User: My target is the elastase inhibitor AFLEI from Aspergillus flavus: DPATCEKEAQFVKQELIGQPYTDAVANALQSNPIRVLHPGDMITMEYIASRLNIQVNENNEIISAHCA
My starting design is an antibody Fv: VH: QVQLVQSGAEVKKPGASVKVSCKGSGYTSRNYLMHWVRQAPGQRLEWIGEIHAGLGTVKYNQKFKGRVTLTVDISASTAYMELSSLRSEDTAVYYCARTEIVTEEEIWGQGTLVTVSS VL: DVVMTQSPLSLPVTPGEPASISCRSSQSLVDNEGHNKLNWYLQKPGQSPQLLIYGASNPASGVPDRFSGSGSGTDFTLKISRVEAEDVGVYYCMQNLQTPYTFGQGTKVEIK

Predicted complex (target, then binder):
């Protein structure tokens, strides 16, 4: 659901930036699918409005989130 | 130290409702999940659902959806589970469990016995 | 619902001896990141459950080193390297990959 994704992307950006991406964070979110983007990942170019992308750094800390 | 203290034991008649409280102390974060789990006498643990304190979103076991409502009062550091249309098979100890989502630390309340008898 | 099956259901032990508990799920517990969404809990007599292991193999805070978890996919094991008297109780595995989250039947560990 795109609306759920946008709400949760905003929550992640407002509350979780700089925090580790844990299994509990994943379980707290209702977006489906969730894609975690690691440094250097090859990513597909297709657009999926309901897909929550969570970008992490080398230390597994959350740096961004968006729907695509 | 973070603790969860649940409300006391309840005796109810079939068809009634029960509301169990779960008060946290020693912590003010709202980035946690509060799980509710029950255990009927001699039975395995059964997950009822969870509520995210910060988002207010809920997940329910579909077995209980329609009869269970989970809420959180952030200012009171208290989570609630309300179960309606009680039946004798709802007799169980009801637990709350809090999972901090960034550390994955988890603590459990002491349990609340709910007895449903006619 | 994901069915969780434990064996044995009863495990009498002598203090100082190792113990091993198996948990099998009806479907893979691996998430999209390759993590196994499997927890182990201990419920000591008269007490609330306590988390021992999360993510199949990660010890929870304060859990003694004698407890370890292993396995992947559908088959998981909890091991106690040297059972102590305070380890008695019922052990449960639980999956948290998909709702409803489900527990195994429990394995009662007791001193023989």
């Amino acid at each position: 659901d795109p609306a759920t994704c946008e709400k949760e992307a905003q929550f992640v950006k407002q509350e979780l930036i700089g925090q580790p991406y844990t299994d509990a964070v994943a379980n707290a979110l209702q977006s489906n699918p969730i894609r975690v983007l690691h440094p250097g990942d090859m990513i597909t170019m297709e657009y999926i409005a309901s897909r929550l992308n969570i970008q992490v750094n080398e230390n597994n800390e959350i740096i961004s989130a968006h729907c695509a | 130290q973070v603790q969860l203290v649940q409300s006391g034991a309840e005796v109810k008649k079939p068809g009634a409702s029960v509301k169990v409280s779960c008060k946290g102390s020693g912590y003010t974060s709202r980035n946690y999940l509060m799980h509710w789990v029950r255990q009927a006498p001699g039975q395995r643990l059964e997950w009822i659902g969870e509520i995210h304190a910060g988002l207010g979103t809920v997940k329910y076991n579909q077995k209980f959806k329609g009869r269970v409502t989970l809420t959180v009062d952030i200012s009171a550091s208290t989570a609630y589970m309300e179960l309606s249309s009680l039946r004798s098979e709802d007799t169980a100890v009801y637990y709350c469990a809090r999972t901090e989502i960034v550390t994955e630390e988890e603590i459990w309340g002491q349990g609340t016995l709910v007895t449903v008898s006619s | 619902d994901v069915v969780m099956t434990q064996s044995p259901l009863s495990l009498p032990v002598t203090p100082g001896e190792p113990a091993s508990i198996s948990c099998r799920s009806s479907q893979s517990l691996v998430d999209n990141e390759g993590h196994n969404k499997l927890n182990w809990y201990l419920q000591k007599p008269g007490q609330s459950p306590q988390l021992l292991i999360y993510g199949a193999s990660n010890p929870a805070s304060g859990v003694p080193d004698r407890f370890s978890g292993s396995g992947s996919g559908t088959d998981f094991t909890l091991k106690i390297s040297r059972v102590e008297a305070e380890d008695v109780g019922v052990y449960y595995c639980m999956q948290n990959l998909q709702t409803p989250y489900t527990f195994g039947q429990g394995t009662k560990v007791e001193i023989k």
How does it sit?

Expert: HC Leu33, His52, Leu55 and Ile101 cover a helical patch around target Phe11, Ala24, Val25 and Ala28. HC Arg30 forms a salt bridge with target Glu15, while the LC meets target Asp23, Asn27, Val36 and His38. Numbering runs sequentially along each chain, heavy (HC) and light (LC). All structures and outcomes here are computed, not measured.

User: HC Thr57 touches target Gln30, HC Val102 touches target Gln19, and LC Gly55 has no steady partner. Would ordering HC T57Q, HC V102L and LC G55N give me a better binder?

Expert: No, a worse one is predicted. No reliable pose emerges, and no single mutation can be blamed.

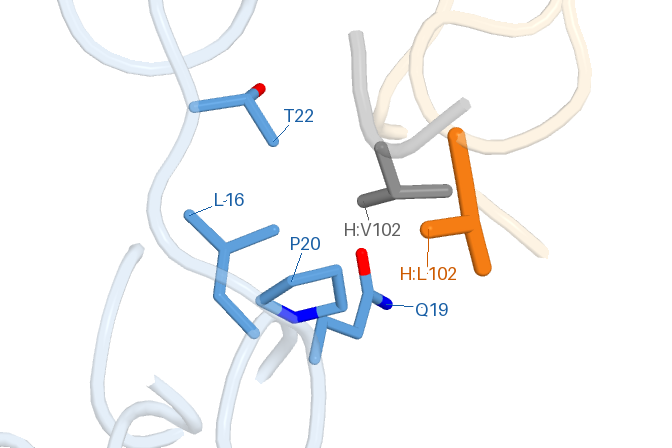
HC V102L, old side chain gray and new orange, with target Leu16, Gln19, Pro20 and Thr22 in blue. Here and below, any dashes link polar atoms that lie close in one sampled model; the text goes by what most predictions agree on, which may be fewer bonds.

User: LC Glu33 contacts target Val36 and His38, LC Lys37 target Asp23 and Asn27, and the LC Asn96 backbone target Asn27. Predict the consequence of LC E33G, K37N and N96S.

Expert: Probably weaker engagement. The placement is uncertain, but shorter side chains may not reach those partners.

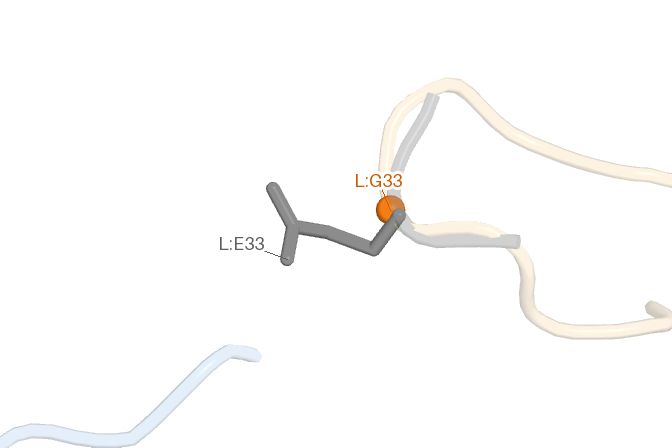
LC E33G, with the old binder laid onto the new pose.

User: HC Asn31 grazes target Phe11, Glu15 and Leu16. Is HC N31V an improvement?

Expert: No, a predicted step backward, without a dependable pose. This edge of the patch may prefer a polar amide.

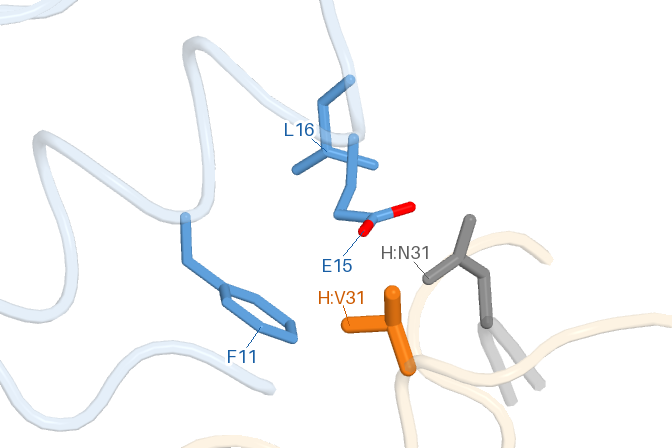
HC N31V beside target Phe11, Glu15 and Leu16.

User: The HC Val58 backbone bonds to target Gln30; LC Asn96 bonds to target Asn27, which LC Tyr101 brushes. Which way does affinity move with HC V58A, LC N96S and LC Y101H?

Expert: Downward, in the prediction. All three side chains shrink, but the complex is too uncertain to show which matters.

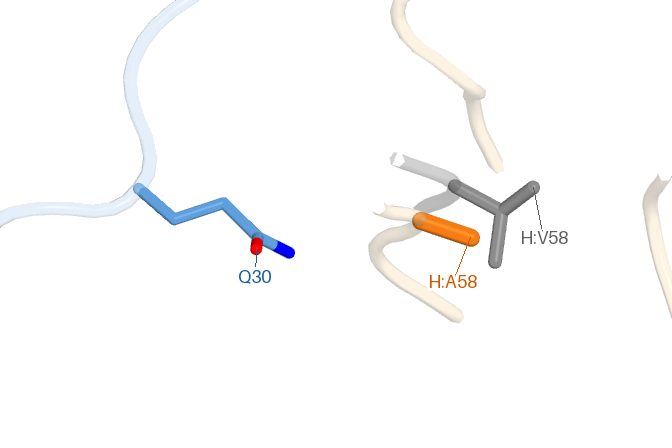
HC V58A beside target Gln30.

User: HC Leu55 rests on target Phe11. Would ordering HC L55F, with LC N96S at the target Asn27 contact, give me a better binder?

Expert: No, it is expected to be worse and has no settled pose. The ring might crowd target Phe11, though either mutation could be responsible.

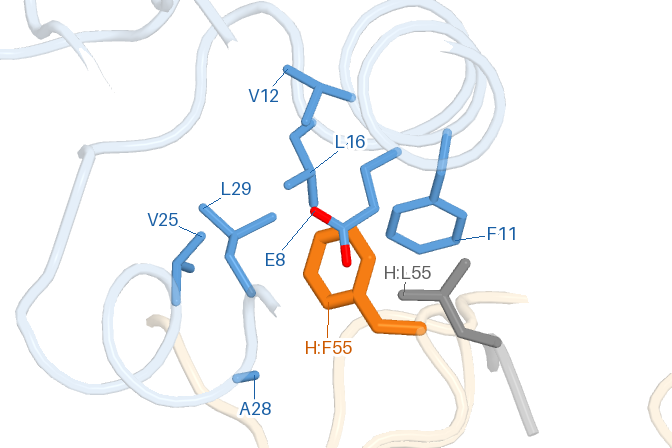
HC L55F among target Phe11, Ala28 and Leu29.

User: Predict the consequence of HC V58Y and LC Y101Q, whose current residues meet target Gln30 and Asn27 respectively.

Expert: Probably weaker engagement. Without a trustworthy pose, contacts cannot explain it.

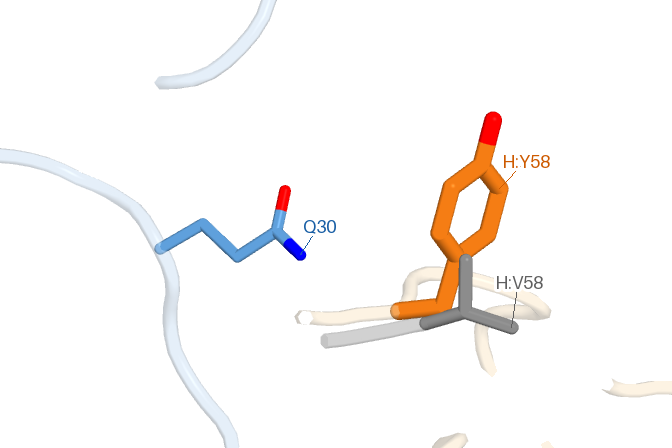
HC V58Y beside target Gln30.

User: LC Lys37 touches target Asp23 and, like LC Asn96, bonds to target Asn27; LC Leu97 has no regular contact. Is LC K37L, N96S and L97I an improvement?

Expert: No, a modelled step backward, with no clear placement. Disturbed bonding around target Asn27 is one possible cause.

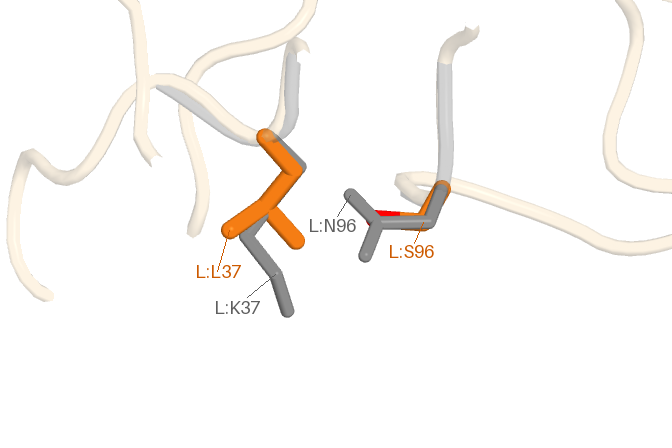
LC K37L and N96S, with the old binder overlaid on the new pose.

User: HC Asn31 skims target Glu15, HC Thr57 meets target Gln30, and LC Glu33 bonds to target His38. Where does affinity go with HC N31K, HC T57N and LC E33L?

Expert: Downward, as computed. The pose is unresolved, although leucine cannot replace glutamate's side-chain hydrogen bonding, which may contribute.

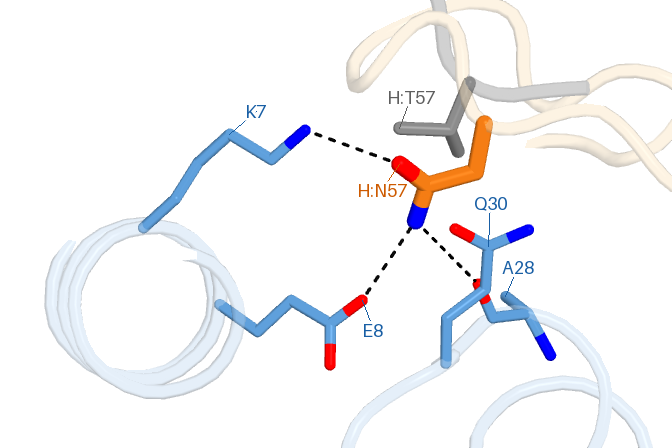
HC T57N near target Lys7, Glu8, Ala28 and Gln30.

User: HC Leu33 touches target Ala28, and HC Ile101 covers target Ala24, Val25 and Ala28. Would HC L33E with I101F give me a better binder?

Expert: No, a worse one by prediction, with no convincing pose. Charge and extra bulk plausibly suit this nonpolar surface poorly.

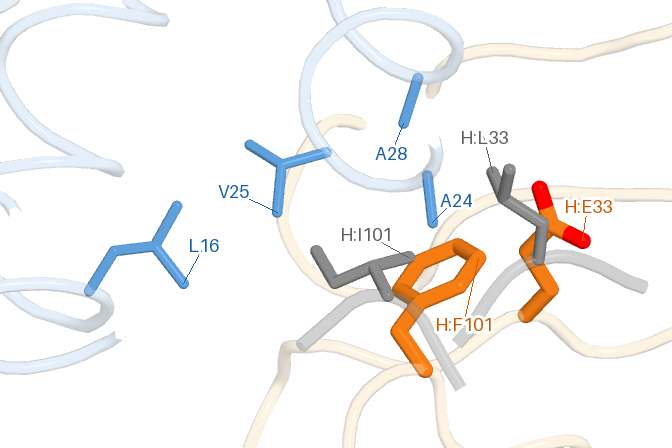
HC I101F and L33E with target Leu16, Ala24, Val25 and Ala28.

User: HC Lys59 bonds to the backbone of target Asn27. Predict the consequence of HC K59V.

Expert: Probably slightly stronger engagement, and this becomes the baseline. Valine makes no lasting contact, but the pose shifts: HC Asn31 gains target Leu16 and a hydrogen bond to target Gln19, and HC Leu55 reaches target Ala28. HC Leu33 leaves that alanine, and backbone bonds to target Gln30 and Thr22 disappear. The benefit seems indirect.

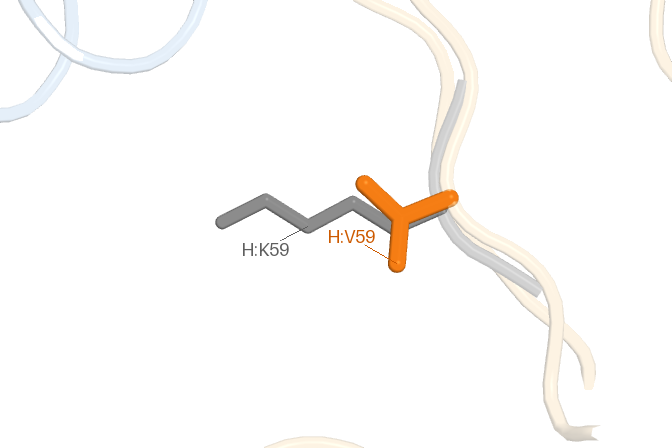
HC K59V, with the old binder superimposed on the new pose.

User: HC Thr99 has no stable target contact. Is HC T99L an improvement over this baseline?

Expert: No, it is predicted to be on par, so it is dropped. Leucine also finds no partner. HC Thr57 gains target Gln30 while HC Ile101 loses target Val25, perhaps an even trade.

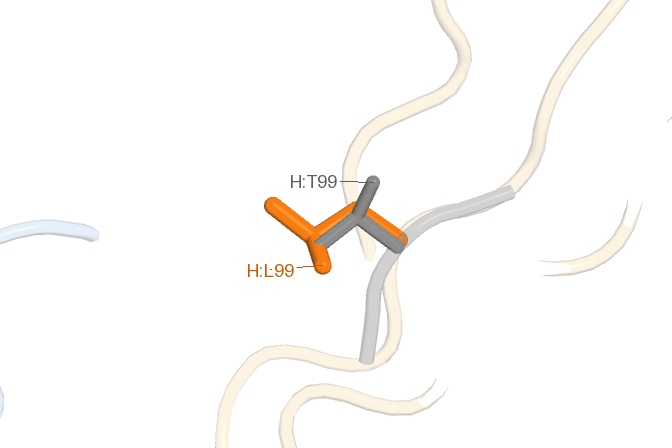
Close-up of HC T99L.

User: HC Asn31 now holds target Leu16 and Gln19. Which way does affinity move with HC N31L?

Expert: Downward, in the model. Leucine lies against target Phe11, Glu15 and Leu16, and the pose shifts, drawing HC Leu55 from target Ala28 and Leu29 toward Lys7. The added packing apparently cannot repay this rearrangement and the lost bond to target Gln19.

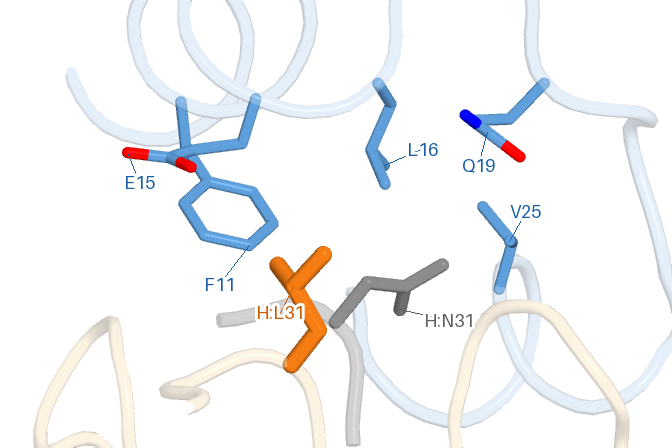
HC N31L with target Phe11, Glu15, Leu16 and Gln19.

User: HC Val58, HC Val59 and LC Lys37 currently lack steady contacts. Would ordering HC V58T, HC V59K and LC K37L give me a better binder?

Expert: No, a far worse one is predicted. No reliable pose remains, and the old contacts do not explain why.

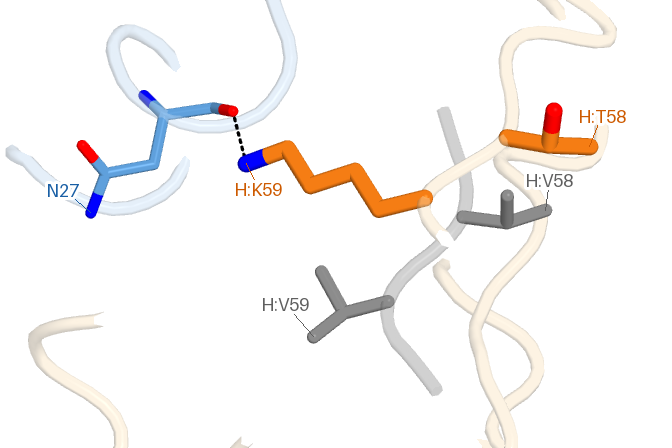
HC V59K and V58T near target Asn27.

User: HC Leu55 nestles against target Phe11, Ala28 and Leu29. Predict the consequence of HC L55F alone.

Expert: Probably much weaker engagement, with no credible placement. A rigid ring likely fits poorly where the smaller leucine sits.

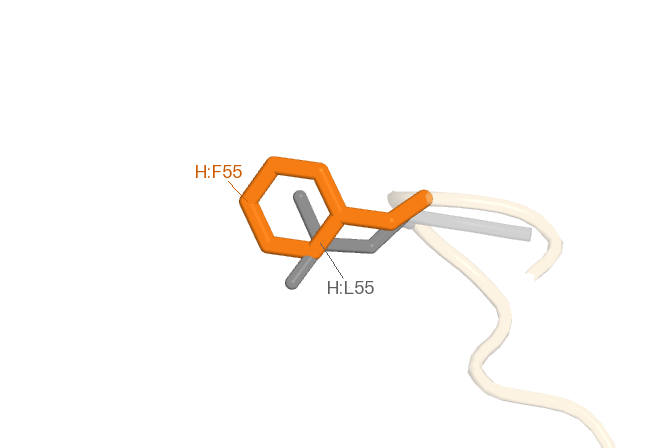
HC L55F, with the old binder laid over the new pose.

User: HC His52 lies on target Phe11 and Ala28, while HC Val58 and LC Asn96 have no steady partners. Is HC H52F, HC V58T and LC N96T an improvement?

Expert: Yes, a large predicted improvement, and all three carry forward. HC Phe52 keeps the same partners, the HC Thr58 backbone bonds to target Gln30, and LC Thr96 grazes target Asn27. The pose shifts, bringing HC Leu33 onto target Asn27 and Ala28 while HC Asn31 releases target Leu16 and Gln19. Phenylalanine may suit the nonpolar patch better than histidine, but its share is not isolated.

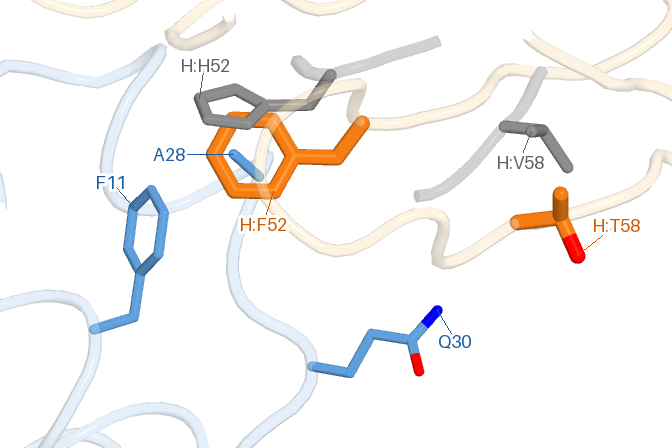
HC H52F and V58T with target Phe11, Ala28 and Gln30.

User: HC Val59 now brushes target Gln30; LC Lys37 touches target Asp23 and bonds to target Asn27. Where does affinity go with HC V59K and LC K37L?

Expert: Slightly upward by prediction, so both stay. HC Lys59 bonds to the backbone and side chain of target Asn27 and leans on target Gln30. LC Leu37 keeps only target Asp23, so one lysine may take over the other's bonding role.

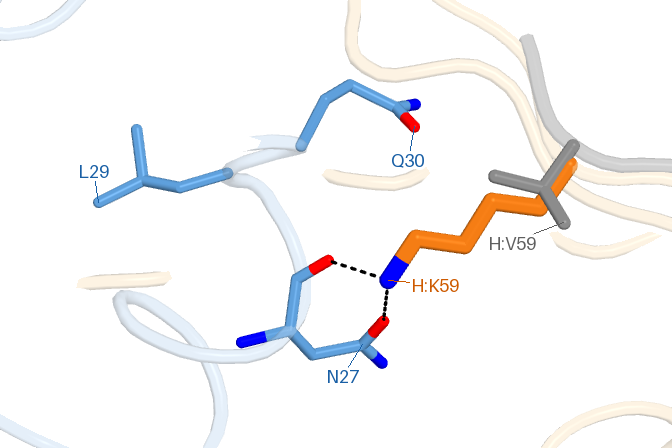
HC V59K with target Asn27, Leu29 and Gln30.

User: Which design is best overall?

Expert: This one, predicted to bind far better than the start: VH: QVQLVQSGAEVKKPGASVKVSCKGSGYTSRNYLMHWVRQAPGQRLEWIGEIFAGLGTTKYNQKFKGRVTLTVDISASTAYMELSSLRSEDTAVYYCARTEIVTEEEIWGQGTLVTVSS VL: DVVMTQSPLSLPVTPGEPASISCRSSQSLVDNEGHNLLNWYLQKPGQSPQLLIYGASNPASGVPDRFSGSGSGTDFTLKISRVEAEDVGVYYCMQTLQTPYTFGQGTKVEIK

It carries HC H52F, HC V58T, LC K37L and LC N96T, and its modelled interface is confident. Only HC H52F and LC N96T separate it from the far worse design with HC V58T, HC V59K and LC K37L, so one or both appear decisive.

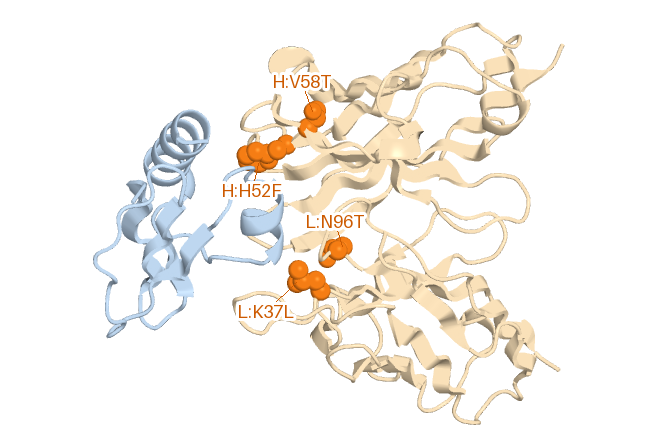
The whole complex, target pale blue and binder pale orange, with side chains differing from the start as orange spheres.

User: What does this target want from a binder?

Expert: The predictions favor a fitted nonpolar center: aromatic HC Phe52 over target Phe11 and Ala28, flanked by aliphatic HC Leu33, Leu55 and Ile101.

Around it they favor polar partners. HC Glu50, HC Lys59 and LC Tyr101 hydrogen-bond to target Asn27, HC Arg30 pairs with target Glu15, LC His35 with target Asp23, and LC Glu33 with target His38. The backbones of HC Thr58 and Ile101 hold target Gln30 and Thr22.

They disfavor phenylalanine at HC 55 and valine or leucine at HC 31. Charge at HC 33, extra bulk at HC 101 and serine at LC 96 are also suspect, though each appears only alongside other mutations.